Researcher: The target is conjugal transfer protein TraL from Gammaproteobacteria: MNPKKLLATASLVLASFGGYFAPSSALAASQDECAIWICLPGGFPSGCGAAHSAMIDRVKDMKSPLPSFSSCAVQDGSGSQMSYNYNYAALIAEHRVCSSYRYRRDDRECVSWETVPSRYMKGTRCRVDRDGNRTPRYCVGTYRYVDVFIDGAKAGDTYYWR

The starting nanobody, numbered sequentially, is: EVQLVESGGRLVRTGGSLRLSCAASGFTSSAGLMGWFRQAPGKEREVVAAIYGGSGYKWHADFVKGRFTISRDNAKNTVYLQMNSLKPEDTAVYYCAALVLTSSGGLKTYWGQGTQVTVSS

Predicted starting complex, target first:
Amino acid sequence: MNPKKLLATASLVLASFGGYFAPSSALAASQDECAIWICLPGGFPSGCGAAHSAMIDRVKDMKSPLPSFSSCAVQDGSGSQMSYNYNYAALIAEHRVCSSYRYRRDDRECVSWETVPSRYMKGTRCRVDRDGNRTPRYCVGTYRYVDVFIDGAKAGDTYYWR
Amino acid sequence: EVQLVESGGRLVRTGGSLRLSCAASGFTSSAGLMGWFRQAPGKEREVVAAIYGGSGYKWHADFVKGRFTISRDNAKNTVYLQMNSLKPEDTAVYYCAALVLTSSGGLKTYWGQGTQVTVSS
């Protein structure tokens, strides 16, 4: 029985041995990734191109769109609680609905129409079944969205992208 | 040392106007995201408006659009909130806040002490 032989066998399995001793830093966020927290609430305005690319690259790499706030935060007792929501949204196309009816005897007819502007419906994809039925109704595409929160308060507008 | 100091909160009548100021020291107001939050008694804190330091991009919460305007004076390192057409529902403590990416690449949040706005019927 030789514990060094077992460690040597595990050493072949530990060809990535450095990974075992540094996994806590494997998710260290870059400066551009940490800037997503600042740039996203403004919709990635001018000067935020690197942060925007960092978010897109994270999503392409199957990561969350933002790094953890704790991996970016300076620990000095500032105390703010930062969070985000990330999910799909269905884009609902502009459509018309009846806004008033005329009732006569045995009949109802629409006498005015209202245009419902396009909007996003959070928390769902746009699905088309094999019969061509769309769920949610009038949906035309699936998007991703992020909301950022500072101490539970939503910061800025929801950011949508494909 | 970074500090944010709000001023300008007071009692005003419904339909009145008020301007809040947030003087920043220890960093430039162009170096991050600055904004106004408010909290009424028994309610959650909510974002009112914000301004991005790089481009000066502004946004306003839907419940204040057309009534409140955020602005910045870089020479004074000060962010303002112009509040018009005030309603009793606007009664709250208003806080200035900043989210700053430090030179070391870390994020830091700063809060002011708050300033009380009261809108009477």
């Amino acid at each position: 029985m030789n514990p060094k032989k077992l460690l040597a066998t595990a050493s072949l399995v530990l060809a990535s041995f450095g990974g075992y001793f540094a996994p806590s830093s494997a998710l260290a966020a870059s400066q551009d990734e940490c800037a997503i927290w600042i740039c996203l609430p403004g919709g990635f305005p001018s000067g935020c191109g690197a942060a925007h690319s960092a978010m897109i690259d994270r999503v392409k790499d199957m990561k969350s769109p933002l790094p953890s706030f704790s991996s970016c935060a300076v620990q000095d007792g500032s105390g703010s609680q930062m969070s985000y929501n990330y999910n799909y949204a269905a884009l609902i196309a502009e459509h018309r609905v009846c806004s008033s009816y005329r009732y006569r005897r045995d009949d109802r007819e629409c006498v005015s129409w209202e245009t419902v502007p396009s909007r996003y419906m959070k928390g769902t994809r746009c699905r088309v079944d094999r019969d061509g039925n769309r769920t949610p109704r009038y949906c035309v595409g699936t998007y991703r969205y992020v909301d950022v929160f500072i101490d539970g308060a939503k910061a800025g507008d929801t950011y949508y992208w494909r | 040392e970074v500090q944010l100091v709000e001023s300008g909160g007071r009692l005003v009548r419904t339909g009145g106007s008020l301007r809040l100021s947030c003087a920043a020291s220890g960093f430039t107001s162009s170096a991050g995201l600055m904004g106004w939050f408010r909290q009424a008694p028994g309610k959650e804190r909510e974002v009112v408006a914000a301004i991005y330091g790089g481009s000066g991009y502004k946004w306003h919460a839907d419940f204040v659009k057309g009534r409140f305007t955020i602005s910045r004076d870089n020479a004074k390192n000060t962010v303002y909130l112009q509040m018009n057409s005030l309603k009793p529902e606007d009664t709250a403590v208003y806080y200035c806040a900043a989210l700053v990416l430090t030179s070391s690449g870390g994020l830091k949040t700063y809060w002011g002490q708050g300033t009380q706005v009261t809108v009477s019927s």

Modeller: All structures and effects on binding here are computed, and none has been tested experimentally.

Researcher: What does W59Q+L107M do, in the binder's CDR2 and CDR3 loops?

Modeller: Predicted binding is reduced. W59 originally lies against target A155 and G156, while L107 meets target W37, I38, F69 and C72. The variant cannot be placed reliably. Losing an aromatic ring or reshaping the leucine contact could each be responsible.

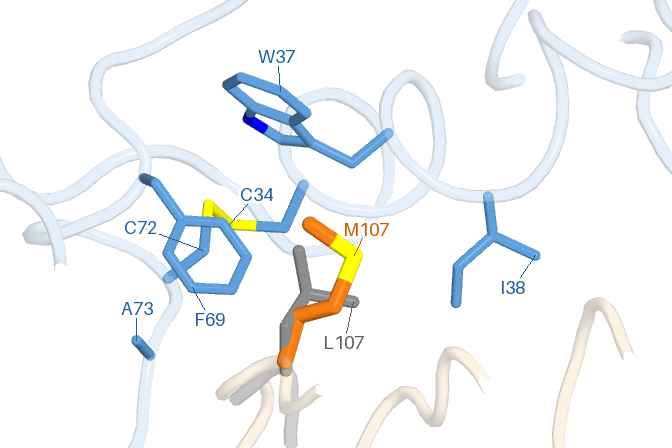
L107M near target W37, I38, F69 and C72, with the old side chain gray, the new one orange and target residues blue. Throughout, dashed lines are the polar contacts of just the one model drawn; some don't hold up in repeat predictions, and the text doesn't count them.

Researcher: And S55T+G105R, in the same two loops of the starting design?

Modeller: It ranks lower. S55 touches target P45, and G105 grazes target Q31, C34 and C72. Arginine may crowd the space around that glycine, but without a dependable pose neither mutation can be singled out.

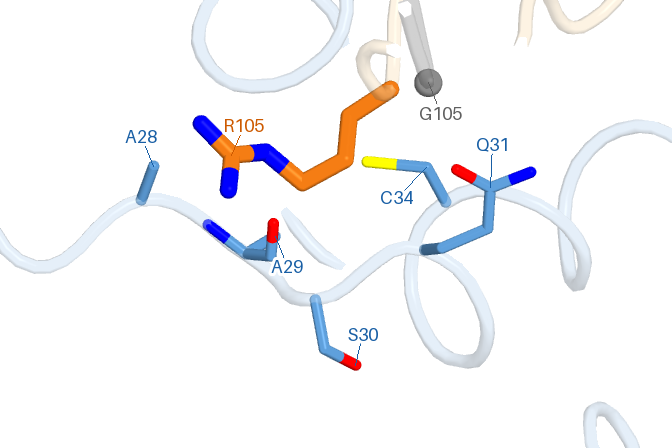
G105R beside target S30, Q31 and C34.

Researcher: What about two tyrosines in CDR3, L99Y+K108Y?

Modeller: Computed binding goes down. The pair replaces a leucine resting on target I38 and F69 and a lysine that forms a salt bridge with target D76. The new arrangement is uncertain, though added bulk and lost charge are both plausible costs.

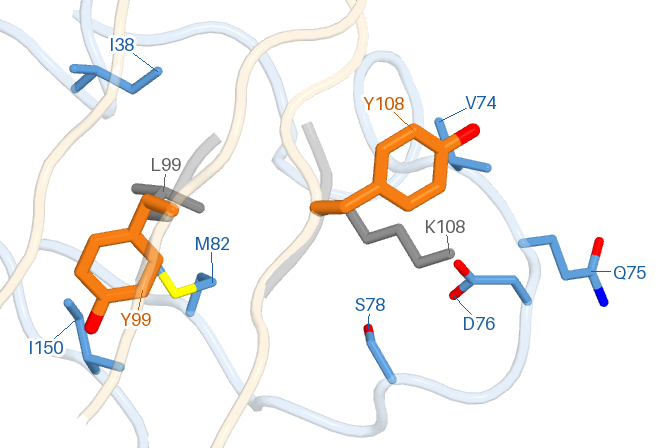
L99Y+K108Y laid onto the earlier pose, near target I38, V74 and D76.

Researcher: Suppose the partner mutation is in CDR2, as in Y57Q+K108Y?

Modeller: The modelled interaction is again weaker than the start's. Y57 normally contacts target G42, and no trustworthy pose shows what glutamine does there. K108Y is common to both designs, which makes it a suspect, but it never appears alone.

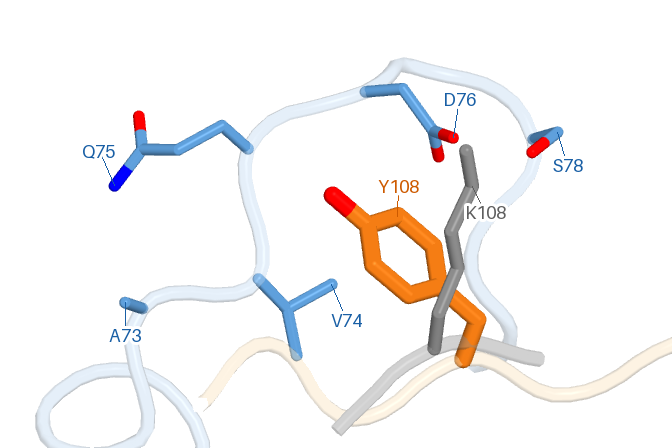
K108Y beside target V74, Q75 and D76.

Researcher: How does L33M+K108Q fare, in CDR1 and CDR3?

Modeller: Predicted binding is essentially unchanged, so the start remains the best design so far. L33 rests on target P41, whereas methionine only brushes target I38 and I150. Q108 trades the salt bridge for contact with target V74, suggesting that the charge is dispensable here.

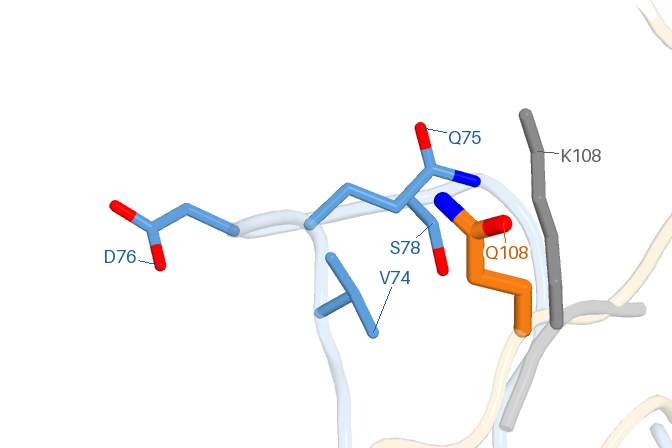
K108Q near target V74 and D76.

Researcher: What happens with Y57T+G106R, in CDR2 and CDR3?

Modeller: The modelled interface improves, and both mutations are kept. T57 preserves the contact with target G42. Where G106 only skims target C72 and V74, arginine lies against both and hydrogen-bonds to the target backbone at C72 and A73. Its long, polar-tipped side chain probably helps, although threonine may contribute too.

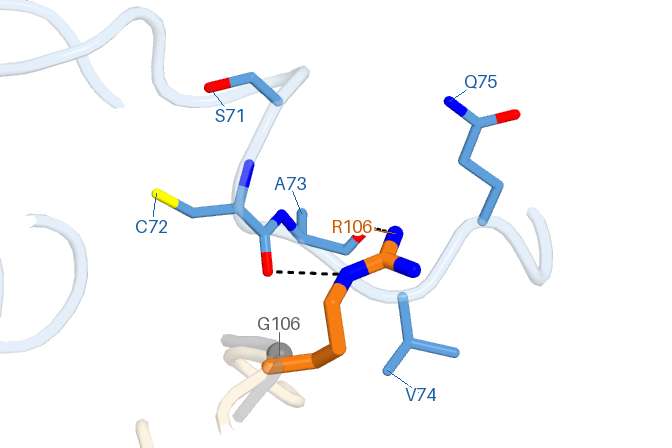
G106R alongside target C72, A73 and V74.

Researcher: And adding L101W in CDR3?

Modeller: Computed binding goes up, making this the best design so far. Leucine reaches only target Q31, while tryptophan also covers C34, A35 and I38. The broad ring presumably buries more of this largely nonpolar helical surface.

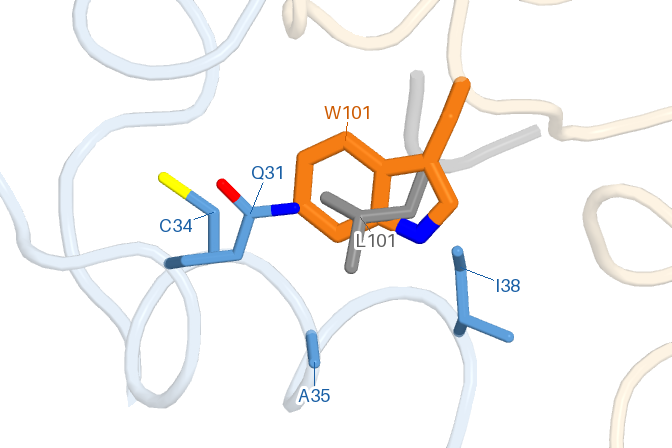
L101W with target Q31, C34, A35 and I38.

Researcher: What does V100R do next door?

Modeller: That design ranks lower, so valine stays. Neither side chain has a stable contact with the target. Elsewhere, binder R106 loses a hydrogen bond to the backbone of target S70, and binder W111 loses its contacts with target D151, so the effect may be indirect.

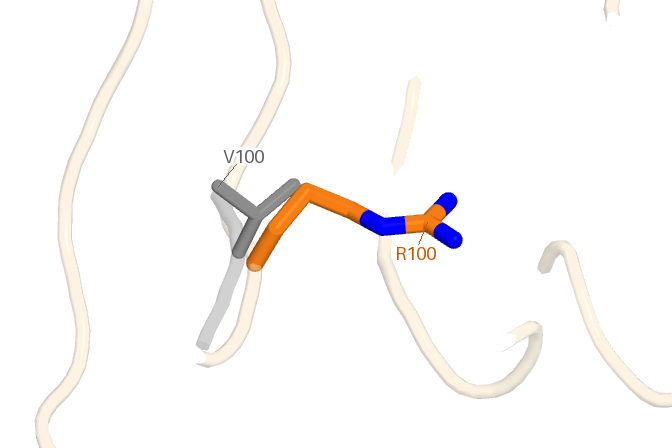
V100R, with no target residue close enough to draw.

Researcher: What about A31I+G53I+W101L, one mutation in each CDR?

Modeller: Predicted binding is improved, and all three carry forward. Unlike alanine, I31 reaches target I38. Position 53 has no lasting contact before or after, and L101 falls back to touching only target Q31. The pose also shifts: binder R45, in the framework, gains a hydrogen bond to target S80 and a salt bridge to target D151, while binder Y52 bonds to the backbone of target I38. These gains may outweigh the lost tryptophan contacts, but no single mutation can take the credit.

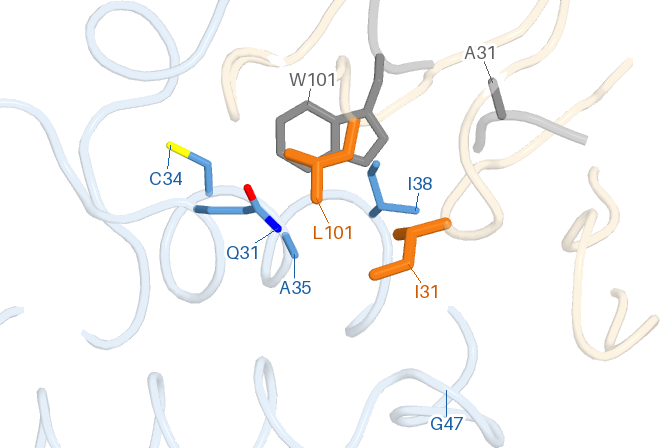
W101L and A31I near target Q31, C34, A35 and I38.

Researcher: How does W59P+R106Y compare, in CDR2 and CDR3?

Modeller: The modelled interface deteriorates sharply. W59 spans target P41, I150, A155 and G156, and proline holds none of them. Y106 touches target C72, which arginine only grazes in this pose, but binder Y52 loses its hydrogen bonds to the backbone of target I38 and C39. Removing the tryptophan is the likelier cause, though the pair leaves that open.

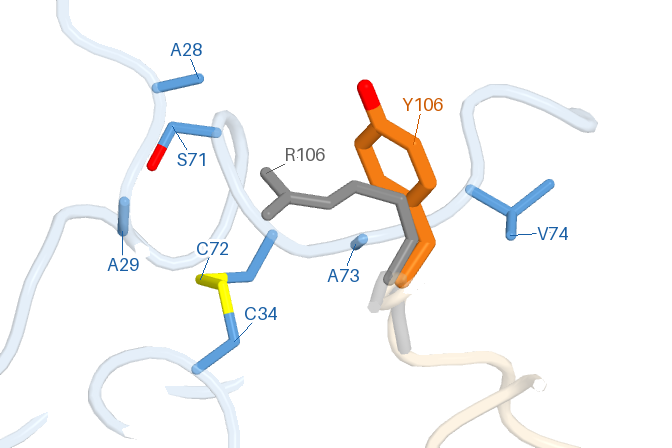
R106Y near target S71, C72 and V74.

Researcher: And S55T+R106L instead?

Modeller: It ranks about level and is not adopted. T55 settles against target S46, and L106 against target C72 and V74, firming up faint contacts, while binder L107 loses target C34. Arginine does not appear essential at 106.

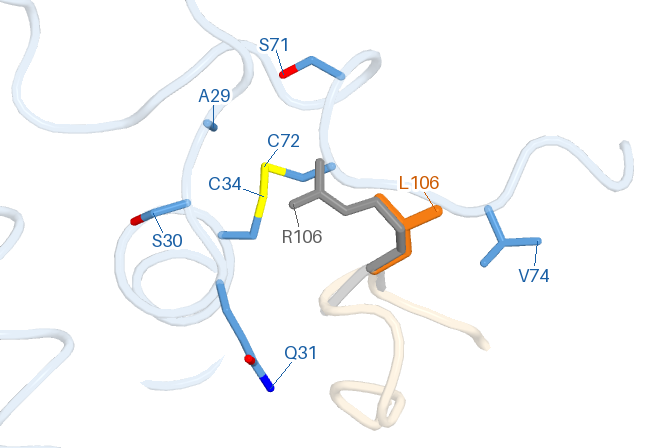
R106L near target C34, C72 and V74.

Researcher: What comes of G32L+K58S, in CDR1 and CDR2?

Modeller: The modelled interaction gets stronger, giving a new best design so far. Glycine hardly reaches target I38, whereas leucine sits against it. Position 58 makes no consistent target contact with either side chain. Extra hydrophobic burial is a reasonable explanation, although K58S could act indirectly.

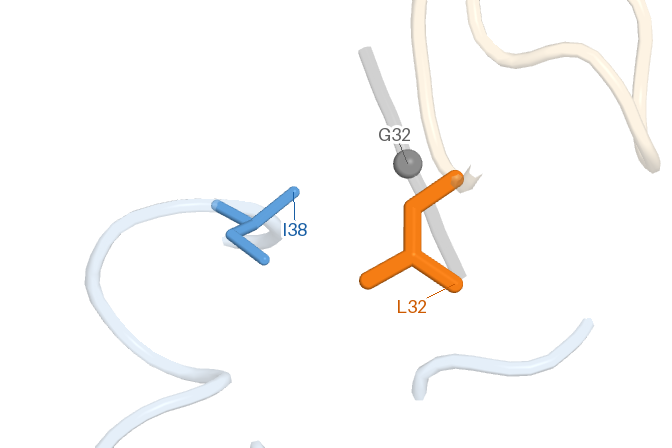
G32L beside target I38.

Researcher: What does Y52L do in CDR2?

Modeller: Computed binding drops steeply. Tyrosine contacts target I38, C39, G42 and P45 and hydrogen-bonds to the backbone of I38 and G42. Leucine keeps only the nonpolar contacts with I38 and P45. This site seems to favor a ring with a hydroxyl, which can both cover the surface and bond to its exposed backbone.

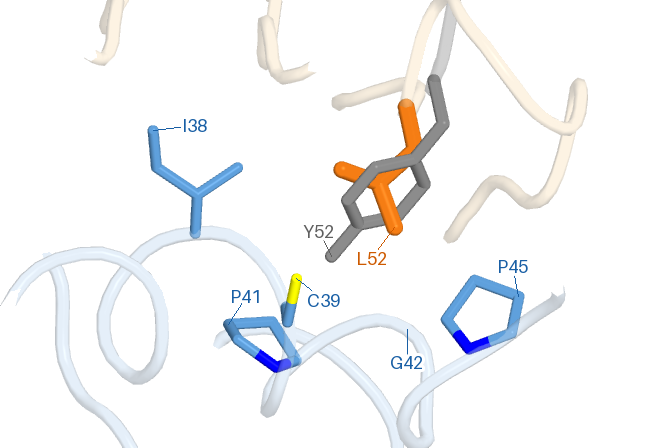
Y52L among target I38, C39, G42 and P45.

Researcher: And two asparagines, T57N+L101N, in CDR2 and CDR3?

Modeller: The design ranks far lower. N57 still touches target P45, as threonine does, but N101 retains little of leucine's contact with target Q31. The pose moves, and binder R45 loses its hydrogen bond to target S80. Position 101 may need a hydrophobic side chain, though T57N could share the blame.

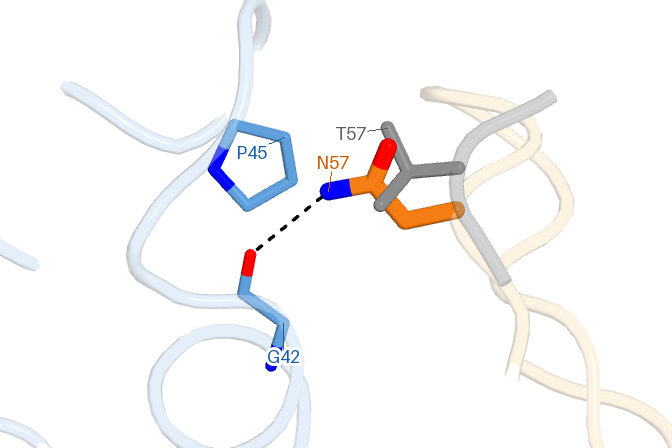
T57N beside target G42 and P45.

Researcher: What about L107F in CDR3?

Modeller: Predicted binding is greatly reduced. Leucine fits against target W37, I38 and C72, while its backbone hydrogen-bonds to that of target C72 and V74. Phenylalanine yields no reliable pose. Its larger, rigid ring may not fit while that backbone pairing is maintained.

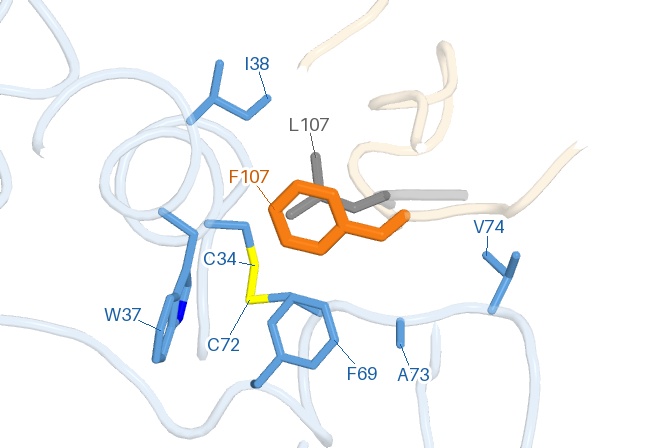
L107F among target W37, I38, F69 and C72.

Researcher: And its neighbor, R106I?

Modeller: The modelled interaction gets much weaker. Arginine contacts target C72 and hydrogen-bonds to the backbone of target A73, and the variant's placement is unresolved. Since leucine is tolerated in an earlier design, losing arginine seems an incomplete explanation. Isoleucine branches close to the backbone and might distort the loop beside binder L107.

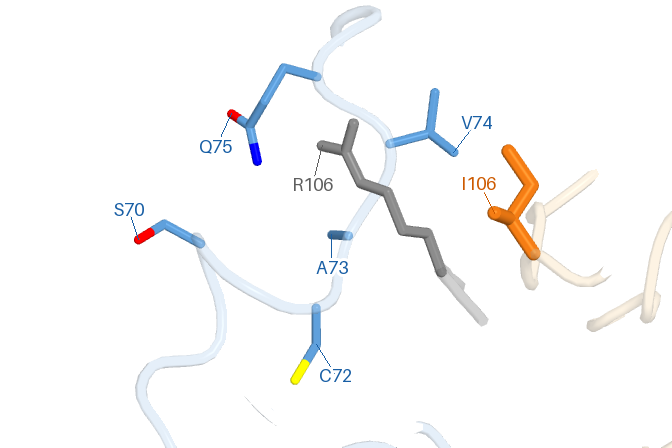
R106I laid onto the earlier pose, near target C72, A73 and V74.

Researcher: Which design is best overall?

Modeller: The one carrying A31I+G32L+G53I+Y57T+K58S+G106R, which ranks far above the start and has a confidently predicted interface: EVQLVESGGRLVRTGGSLRLSCAASGFTSSILLMGWFRQAPGKEREVVAAIYIGSGTSWHADFVKGRFTISRDNAKNTVYLQMNSLKPEDTAVYYCAALVLTSSGRLKTYWGQGTQVTVSS

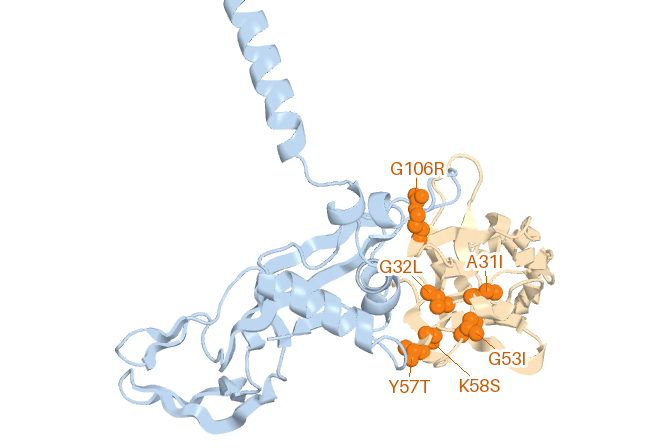
The whole final complex, with the target pale blue, the binder pale orange and side chains that differ from the start as orange spheres.

Researcher: So what does this target want from a binder?

Modeller: The predictions favor hydrophobic cover around target I38, supplied by binder L32, L33, L99 and L107. The clearest preferences are leucine at 107, where the backbone also pairs with the target's, and tyrosine at 52, which combines packing with hydrogen bonds. Paired mutations suggest keeping the broad ring of W59 over target P41, I150, A155 and G156.

They also favor leucine or tryptophan at binder position 101, and arginine at 106, with leucine apparently tolerated. Binder R45, K65 and K108 form modelled salt bridges with target D151, D157 and D76, respectively, although glutamine seems acceptable at 108.

The predictions argue against Y52L, V100R, R106I and L107F. Less certainly, they disfavor replacing W59, or placing asparagine at 101, arginine at 105 or tyrosine at 108.